Engineer: How does a nanobody grip a site made largely of loops, where charged side chains lie among tyrosines and exposed backbone? The target is a Knr4/Smi1-like domain-containing protein from Gimesia.

Target sequence: MLSEYLLLSDQMRPGYSASLGSANVASEKEFLQEHKTLPDFFIRLYSEVEGTRAGIEDQSLMDFLPGYRLIHWAELRDCCETCHKILGIDGYYPFLANYSSDFYCWKDGAVYDVSHDCPTPTLIHHSVADFLKTICGCYTSGVYFLDEDGYLDYDFEQERLLAIKLNPQVDYWLEG

Starting nanobody: EVQLVESGGGLVQAGGSLRLSCVASGITYPLLAMAWYRQPPGNERDWVATIYRRYLYYADSVKGRFTVSRDNAKNTLYLQMNSLEPEDTATYYCWDIFSNIWGQGTLVTVSS

Co-folded model of the target and the binder:
Amino acid sequence: MLSEYLLLSDQMRPGYSASLGSANVASEKEFLQEHKTLPDFFIRLYSEVEGTRAGIEDQSLMDFLPGYRLIHWAELRDCCETCHKILGIDGYYPFLANYSSDFYCWKDGAVYDVSHDCPTPTLIHHSVADFLKTICGCYTSGVYFLDEDGYLDYDFEQERLLAIKLNPQVDYWLEG
Amino acid sequence: EVQLVESGGGLVQAGGSLRLSCVASGITYPLLAMAWYRQPPGNERDWVATIYRRYLYYADSVKGRFTVSRDNAKNTLYLQMNSLEPEDTATYYCWDIFSNIWGQGTLVTVSS
């Protein structure tokens, strides 16, 4: 699922994919026991990686994409509770978190932005495939880059233009 | 070991201003991701503001009135609080997201 994105990430930030941790039999078993009601997307995701570690040694490796970390499976329950408090409904499952209370959420195969100050989720990708194409495209087109201090950053306008092309009929990207 | 100490709390009239400071010690890395939380009397801690690199995030209740900032040379996080309301009365805590270390808190009381 993540192999192309992680390859591109490692080209820019050597050691990035390793920093997400590898699933092993013991941690995968613990995850499945604790999260047995999660959609298959999360089972696939956390069979590949663990997520961004708390207390990571190299802070330049915190972001999965600019401004958002990949939620570690150990914090997933707390993030789900936070999403439920924001929305007042179930069915939106966070997998990316920023450094406040905003998330990218999975719902029925689509990807939504969930902001702490808006009780209405916003569609950003029709599918996980469209999401992965978009973020991989951001690397290959130079929309993602390292800032002067070596931290992952992006060009807002170029991201929007690329995302319009790769996510047809998603109004979120038209309102740049 | 990382240690955070808040200061600048006190009693202030509604409409007034305060500036909180959070000084970090025992760190060997830049303070990239720091947050302010507050705990009103008898309530849970509520998120107030976060600074992450160039990104600033605010709770709706404080947008336009509060400004978070940081001075990396002094290892200090700031919260400038303007147009204070009685509802802003709380103990304010800083949090280093990276190390998951909290300060001891500084009390802000806003009188009507």
């Amino acid at each position: 699922m993540l192999s192309e994105y992680l390859l591109l990430s490692d080209q820019m930030r050597p050691g990035y994919s390793a920093s997400l941790g590898s699933a092993n039999v013991a941690s995968e078993k613990e995850f499945l026991q604790e999260h047995k009601t999660l959609p298959d997307f999360f089972i696939r995701l956390y069979s590949e990686v663990e997520g961004t570690r708390a207390g990571i040694e190299d802070q330049s490796l915190m972001d999965f994409l600019p401004g958002y970390r990949l939620i570690h499976w150990a914090e997933l329950r707390d993030c789900c509770e936070t999403c439920h408090k924001i929305l007042g409904i179930d069915g939106y499952y966070p997998f990316l978190a920023n450094y406040s209370s905003d998330f990218y959420c999975w719902k029925d195969g689509a990807v939504y932005d969930v902001s702490h100050d808006c009780p209405t989720p916003t569609l950003i990708h029709h599918s996980v495939a469209d999401f992965l194409k978009t973020i991989c495209g951001c690397y290959t087109s130079g929309v993602y880059f390292l800032d002067e201090d070596g931290y992952l950053d992006y060009d807002f306008e170029q991201e929007r233009l690329l995302a319009i092309k790769l996510n047809p009929q998603v109004d979120y990207w038209l309102e740049g | 070991e990382v240690q955070l100490v808040e200061s600048g709390g006190g009693l202030v009239q509604a409409g007034g201003s305060l500036r909180l400071s959070c000084v970090a010690s025992g760190i060997t890395y830049p303070l990239l991701a720091m947050a302010w939380y507050r705990q009103p009397p008898g309530n849970e801690r509520d998120w107030v503001a976060t600074i992450y690199r160039r990104y600033l995030y605010y709770a709706d209740s404080v947008k336009g009135r509060f400004t978070v900032s940081r001075d990396n040379a002094k290892n200090t996080l700031y919260l400038q609080m303007n147009s204070l309301e009685p509802e802003d009365t709380a103990t304010y805590y800083c949090w280093d997201i990276f190390s998951n270390i909290w300060g001891q808190g500084t009390l802000v009381t806003v009188s009507s």

Analyst: It has to cover nonpolar surface without leaving polar groups buried and unpaired. All structures and outcomes here are computed predictions, unconfirmed by measurement. Numbering runs sequentially along each chain and follows no antibody scheme.

Engineer: Binder Leu32, in CDR1, rests against target Gln59 and Tyr151, while the backbone of Tyr58, in CDR2, hydrogen-bonds to target His116. What do Leu32Ala and Tyr58Gln mean for engagement?

Analyst: Probably weaker engagement. The mutant has no reliable predicted placement. Alanine may be too small to replace leucine's contacts, but either edit could be responsible.

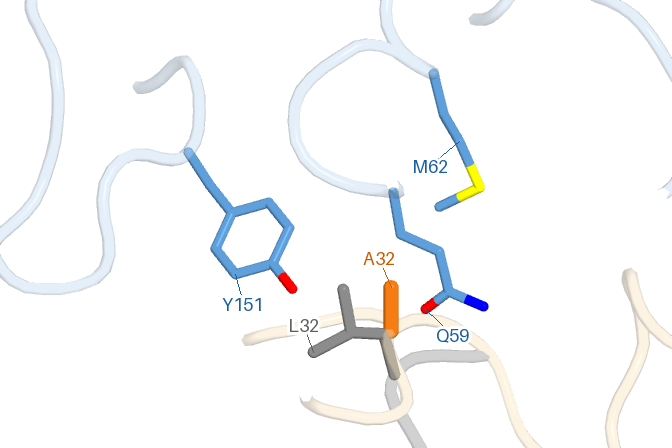
Leu32Ala beside target Gln59, Met62 and Tyr151, with the old side chain gray, the new one orange and target residues blue. The close-ups each come from a single predicted structure, whose polar contacts are dashed; the text counts only contacts that most of the models share.

Engineer: Binder Tyr55, in CDR2, touches target Gly67. Is complex formation favoured by Tyr55Lys together with Leu32Pro?

Analyst: Disfavoured, in the prediction, with the docking left uncertain. Proline may distort CDR1, or lysine may cover the glycine less well than a flat ring.

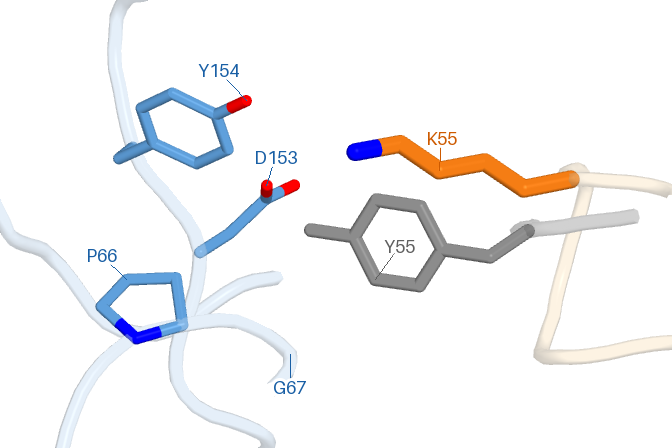
Tyr55Lys near target Pro66, Gly67 and Asp153.

Engineer: Binder Phe98, in CDR3, lies against target Ile56, Glu57 and Gln59. Evaluate Phe98Leu with Leu32Phe: better, worse or equivalent?

Analyst: A worse binder is predicted. No dependable arrangement emerges, so contacts cannot explain why.

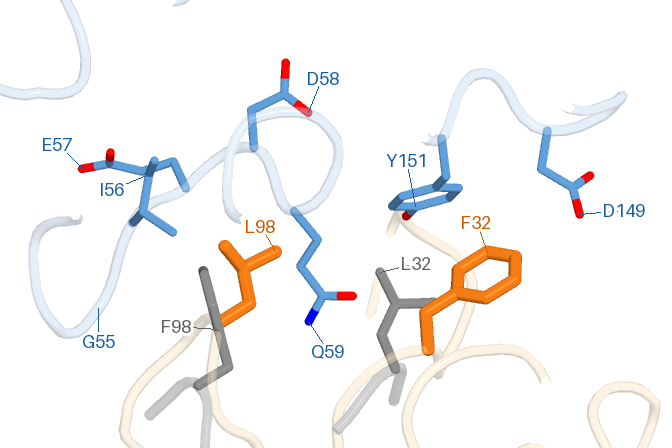
Phe98Leu and Leu32Phe with target Ile56, Glu57, Gln59 and Tyr151.

Engineer: I'm deciding whether to order Leu32Val with Phe98Ser, at those same two positions flanking target Gln59. Does it bind better or worse?

Analyst: Far better, by prediction, and it becomes the parent for further edits. Val32 keeps leucine's partners and adds a backbone hydrogen bond to target Gln59, while Ser98 pairs backbone to backbone with target Gly55. Binder Ala33 meets target Tyr99, Tyr37 hydrogen-bonds to target Ser101, and Glu44 forms a salt bridge with target Lys85, although binder Arg53 loses its bridge to target Asp63. Smaller side chains may let the loops settle closer, but neither edit can be credited alone.

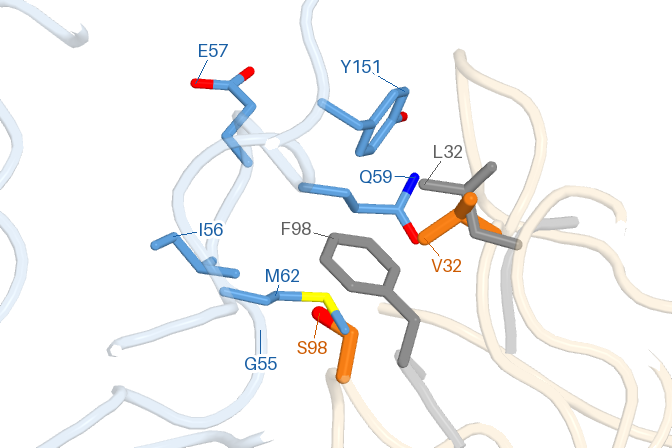
Phe98Ser and Leu32Val with target Gly55, Gln59 and Tyr151.

Engineer: Binder Tyr57, in CDR2, covers target Ser100, and Ser98 has that backbone bond. Predict the consequence of Tyr57Asn with Ser98Met.

Analyst: Probably much weaker engagement. Met98 keeps the bond and reaches target Met62, Arg69 and Tyr99, but Asn57 only grazes target Ser100. The new Tyr37 and Glu44 links disappear, as does binder Pro30's backbone bond to target Gln59. Losing the ring may be costly, or methionine may shift the binder.

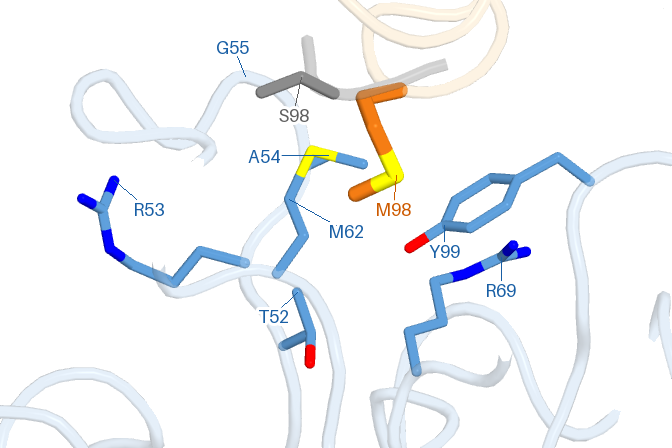
Ser98Met among target Gly55, Met62, Arg69 and Tyr99.

Engineer: Binder Val32 contacts target Gln59 and Tyr151, and Ile97, in CDR3, touches target Tyr99. Do Val32Ile and Ile97Phe favour or disfavour the complex?

Analyst: They are predicted to favour it, and both pass into the parent. Ile32 loses the backbone bond but adds target Met62. Phe97 nestles among target Arg53, Ala54, Ile56, Met62, Arg69 and Tyr99, and its backbone bonds to that of target Gly55. Binder Ser98 gains a hydrogen bond to target Gln59, while Tyr37 loses its own to target Ser101. The ring plausibly fills space that isoleucine leaves open, though this pair cannot separate the edits.

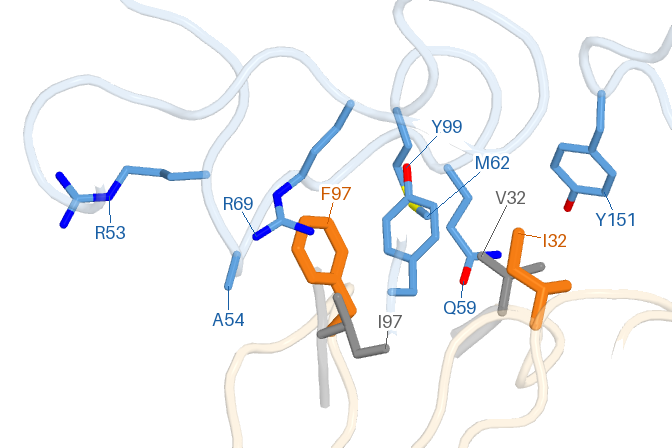
Ile97Phe and Val32Ile with target Gln59, Met62, Arg69, Tyr99 and Tyr151.

Engineer: Then evaluate Phe97Ile alone, taking the ring out of that cluster and keeping Ile32.

Analyst: A far worse binder, as modelled. Ile97 retains only target Tyr99, and binder Thr50 loses touch with target Ser100. This isolates the value of phenylalanine, whose broad face probably suits the target's neighbouring methionine, arginine and tyrosine.

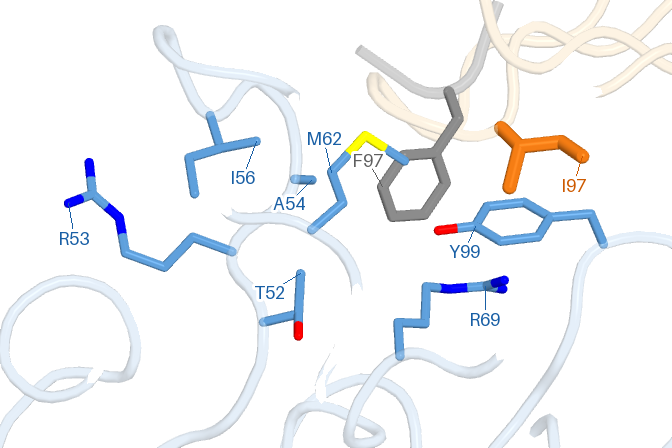
Phe97Ile among target Ala54, Met62, Arg69 and Tyr99.

Engineer: Binder Tyr52, in CDR2, hydrogen-bonds to target Asp63 and leans on target Tyr99. If I order Tyr52His, should I expect better or worse binding?

Analyst: Worse; predicted binding drops. His52 still meets target Tyr99 but loses the hydrogen bond, probably because it cannot reach as far as tyrosine's hydroxyl.

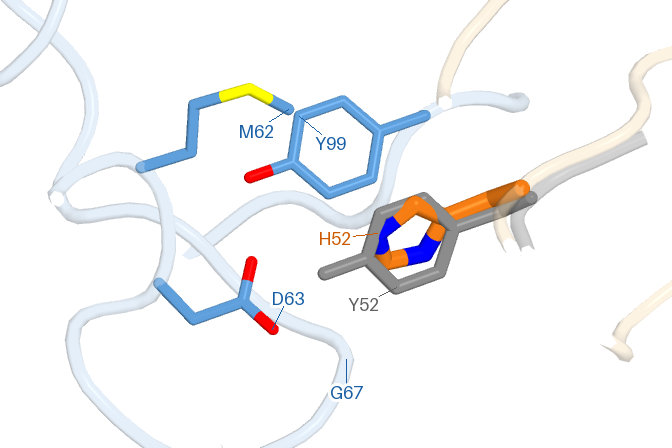
Tyr52His beside target Asp63 and Tyr99.

Engineer: Binder Asn100, in CDR3, touches target Ala54, at the edge of the cluster around Phe97. What follows from Phe97Arg with Asn100Trp?

Analyst: Probably much weaker engagement. Arg97 keeps target Met62, Arg69 and Tyr99 and forms a salt bridge with target Glu75, but loses the backbone bond. It also puts positive charge beside target Arg69, and that repulsion may outweigh the bridge. Trp100 finds no partner beyond target Ala54, and its share is unclear.

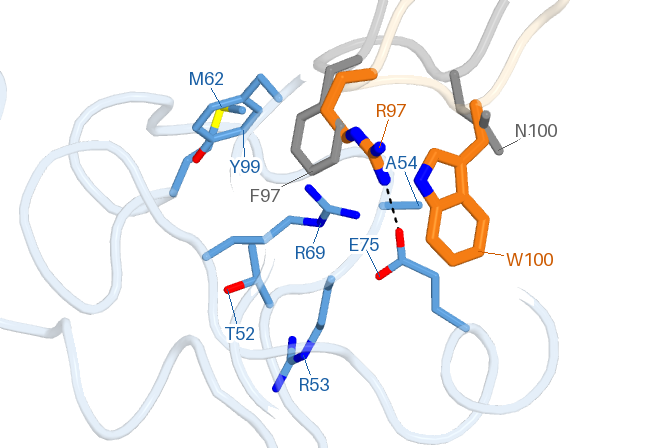
Phe97Arg and Asn100Trp with target Ala54, Arg69, Glu75 and Tyr99.

Engineer: Starting from those same parent contacts, is complex formation favoured by Phe97Ile with Asn100Leu?

Analyst: Strongly disfavoured, according to the prediction. Ile97 makes no lasting contact, and Leu100 simply stays against target Ala54. Losing the ring could suffice to explain this, so it says little about leucine.

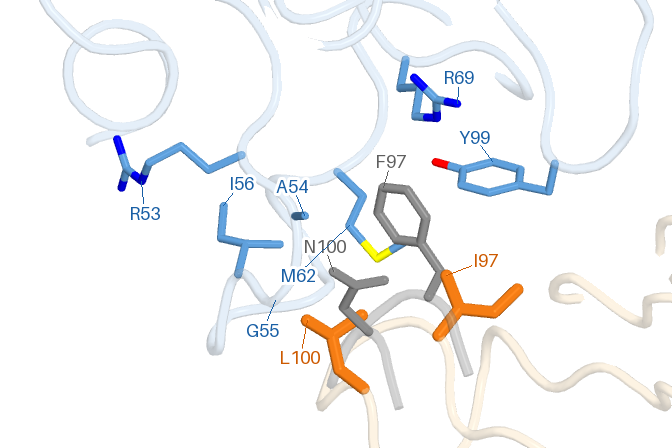
Phe97Ile and Asn100Leu near target Ala54, Met62, Arg69 and Tyr99.

Engineer: Binder Ser99, in CDR3, only brushes target Gly55. How does Ser99Asn with Phe97Ile rate against the parent?

Analyst: It is computed to be a far worse binder. Asn99 remains just as peripheral, Ile97 touches only target Tyr99, and binder Asn100 leaves target Ala54. The missing ring is again the likely cause.

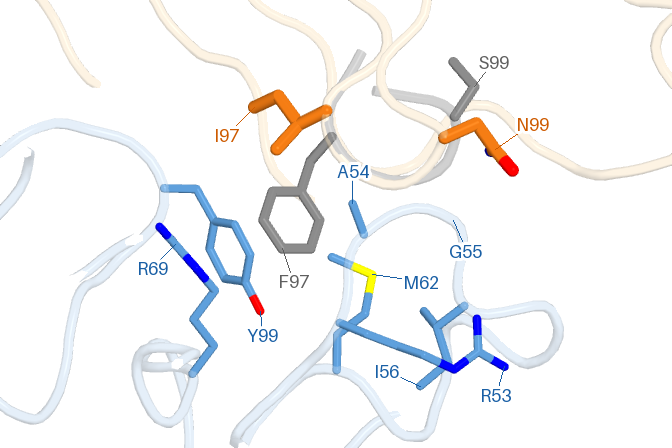
Phe97Ile and Ser99Asn near target Ala54, Gly55 and Tyr99.

Engineer: Binder Ala59, in CDR2, scarcely reaches target His116, while Tyr52 holds target Asp63 and Tyr99. Is Tyr52Lys with Ala59Ser worth ordering?

Analyst: Expected binding drops sharply, and the mutant has no trustworthy placement. Lysine could in principle pair with aspartate, but a flexible chain may be a poor substitute for a ring that both packs and positions a hydroxyl. The serine may contribute too.

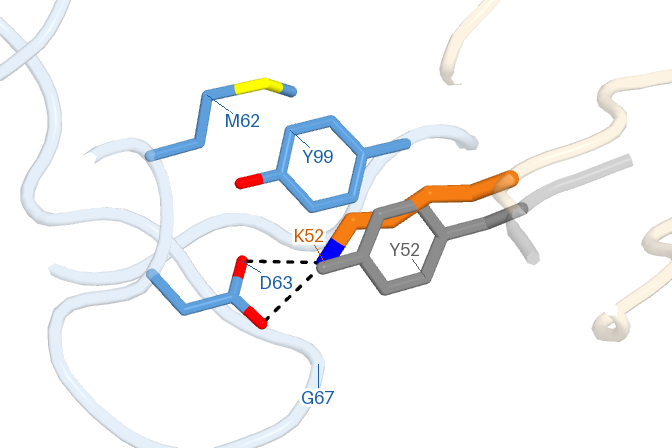
Tyr52Lys beside target Met62, Asp63 and Tyr99.

Engineer: Predict the consequence of Asn100Arg alone, replacing the asparagine that rests on target Ala54.

Analyst: Probably much stronger engagement, and this mutant becomes the parent. Arg100 keeps target Ala54, hydrogen-bonds to the backbone of target Thr52, and lies against target Glu75 in a salt bridge. Its length and charge likely reach partners that asparagine cannot. Some packing is lost, including that of binder Phe97 on target Arg53.

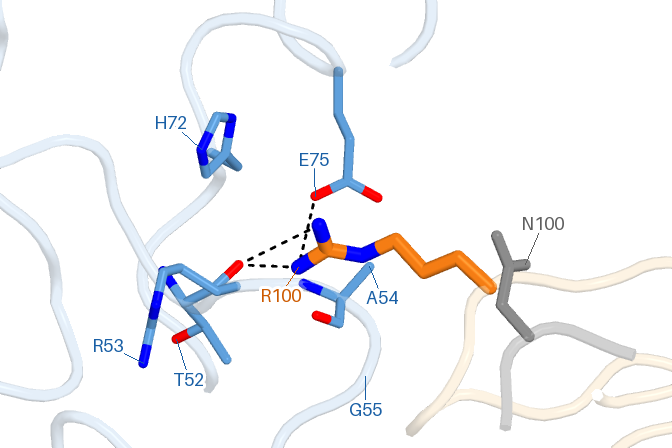
Asn100Arg with target Thr52, Ala54 and Glu75.

Engineer: In this parent, binder Phe97 sits against target Arg69 and Tyr99. Does Phe97Trp favour or disfavour the complex?

Analyst: It is predicted to disfavour it. Trp97 keeps both partners and hydrogen-bonds to the backbone of target Tyr99, and the binder gains contacts at target His116 and Asp117. Those gains leave the result hard to explain. Binder Arg100 does lose its packing against target Glu75, so the larger ring may disturb the loop.

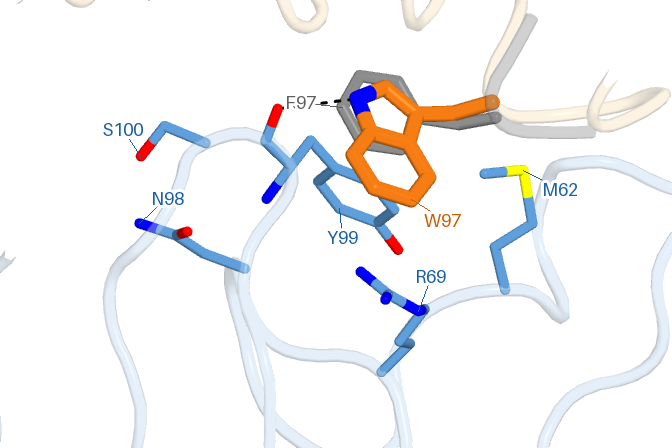
Phe97Trp among target Met62, Arg69 and Tyr99.

Engineer: Evaluate Tyr52Leu, at the tyrosine that spans target Asp63 and Tyr99.

Analyst: A far worse binder is expected. Leu52 touches target Tyr99 but cannot hydrogen-bond to the aspartate. Binder Arg53 also loses its bridge to target Asp153, Trp47 leaves target Ser101, and Phe97 leaves target Arg69. Tyrosine may therefore help seat the whole interface.

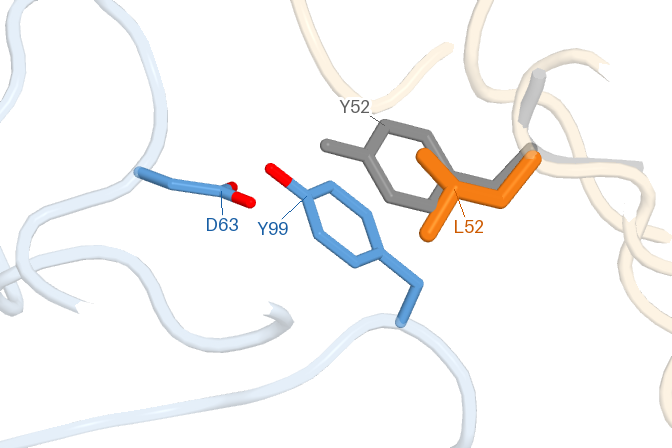
Tyr52Leu beside target Asp63 and Tyr99.

Engineer: I'm considering Tyr57Gln with Phe97Asp. The tyrosine covers target Ser100, and the phenylalanine meets target Arg69 and Tyr99. Better or worse?

Analyst: Much worse; predicted binding falls, with no convincing docked arrangement. Both rings are gone, and stripping water from aspartate is probably costly even near an arginine.

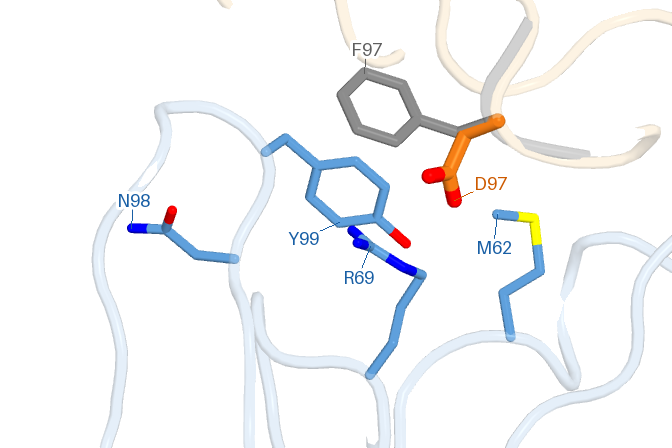
Phe97Asp, with the mutant laid onto the parent's pose, near target Met62, Arg69 and Tyr99.

Engineer: Which design comes out best overall?

Analyst: The parent carrying Leu32Ile, Ile97Phe, Phe98Ser and Asn100Arg. It is predicted to bind far better than the start, with a confidently modelled interface.

Final sequence: EVQLVESGGGLVQAGGSLRLSCVASGITYPLIAMAWYRQPPGNERDWVATIYRRYLYYADSVKGRFTVSRDNAKNTLYLQMNSLEPEDTATYYCWDFSSRIWGQGTLVTVSS

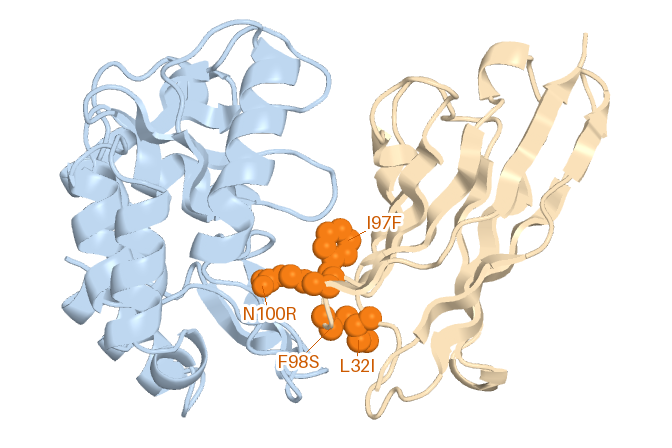
The whole final complex, with the target pale blue, the binder pale orange and side chains that differ from the start as orange spheres.

Engineer: So what does this target want from a binder?

Analyst: The predictions most clearly favour Phe97 against target Arg69 and Tyr99, Arg100 reaching target Glu75 and the Thr52 backbone, and Tyr52 offering its hydroxyl to target Asp63. Single edits support each. Paired edits, which are less conclusive, suggest a branched aliphatic residue at binder position 32 against target Gln59 and Tyr151, a small serine at 98 beside target Gly55, and tyrosine at 57 over target Ser100. Binder Arg53 and Arg54 also pair with target Asp147 and Asp153, and framework Trp47 covers target Ser100, Ser101 and His116, though no edit probes them.

The predictions argue against shrinking, enlarging or charging the side chain at binder position 97, and against replacing Tyr52. More tentatively, they disfavour alanine, proline or phenylalanine at 32, bulk at 98, and amides at 57. They reward a side chain whose size and reach fit its partners, and extra contacts alone do not assure that.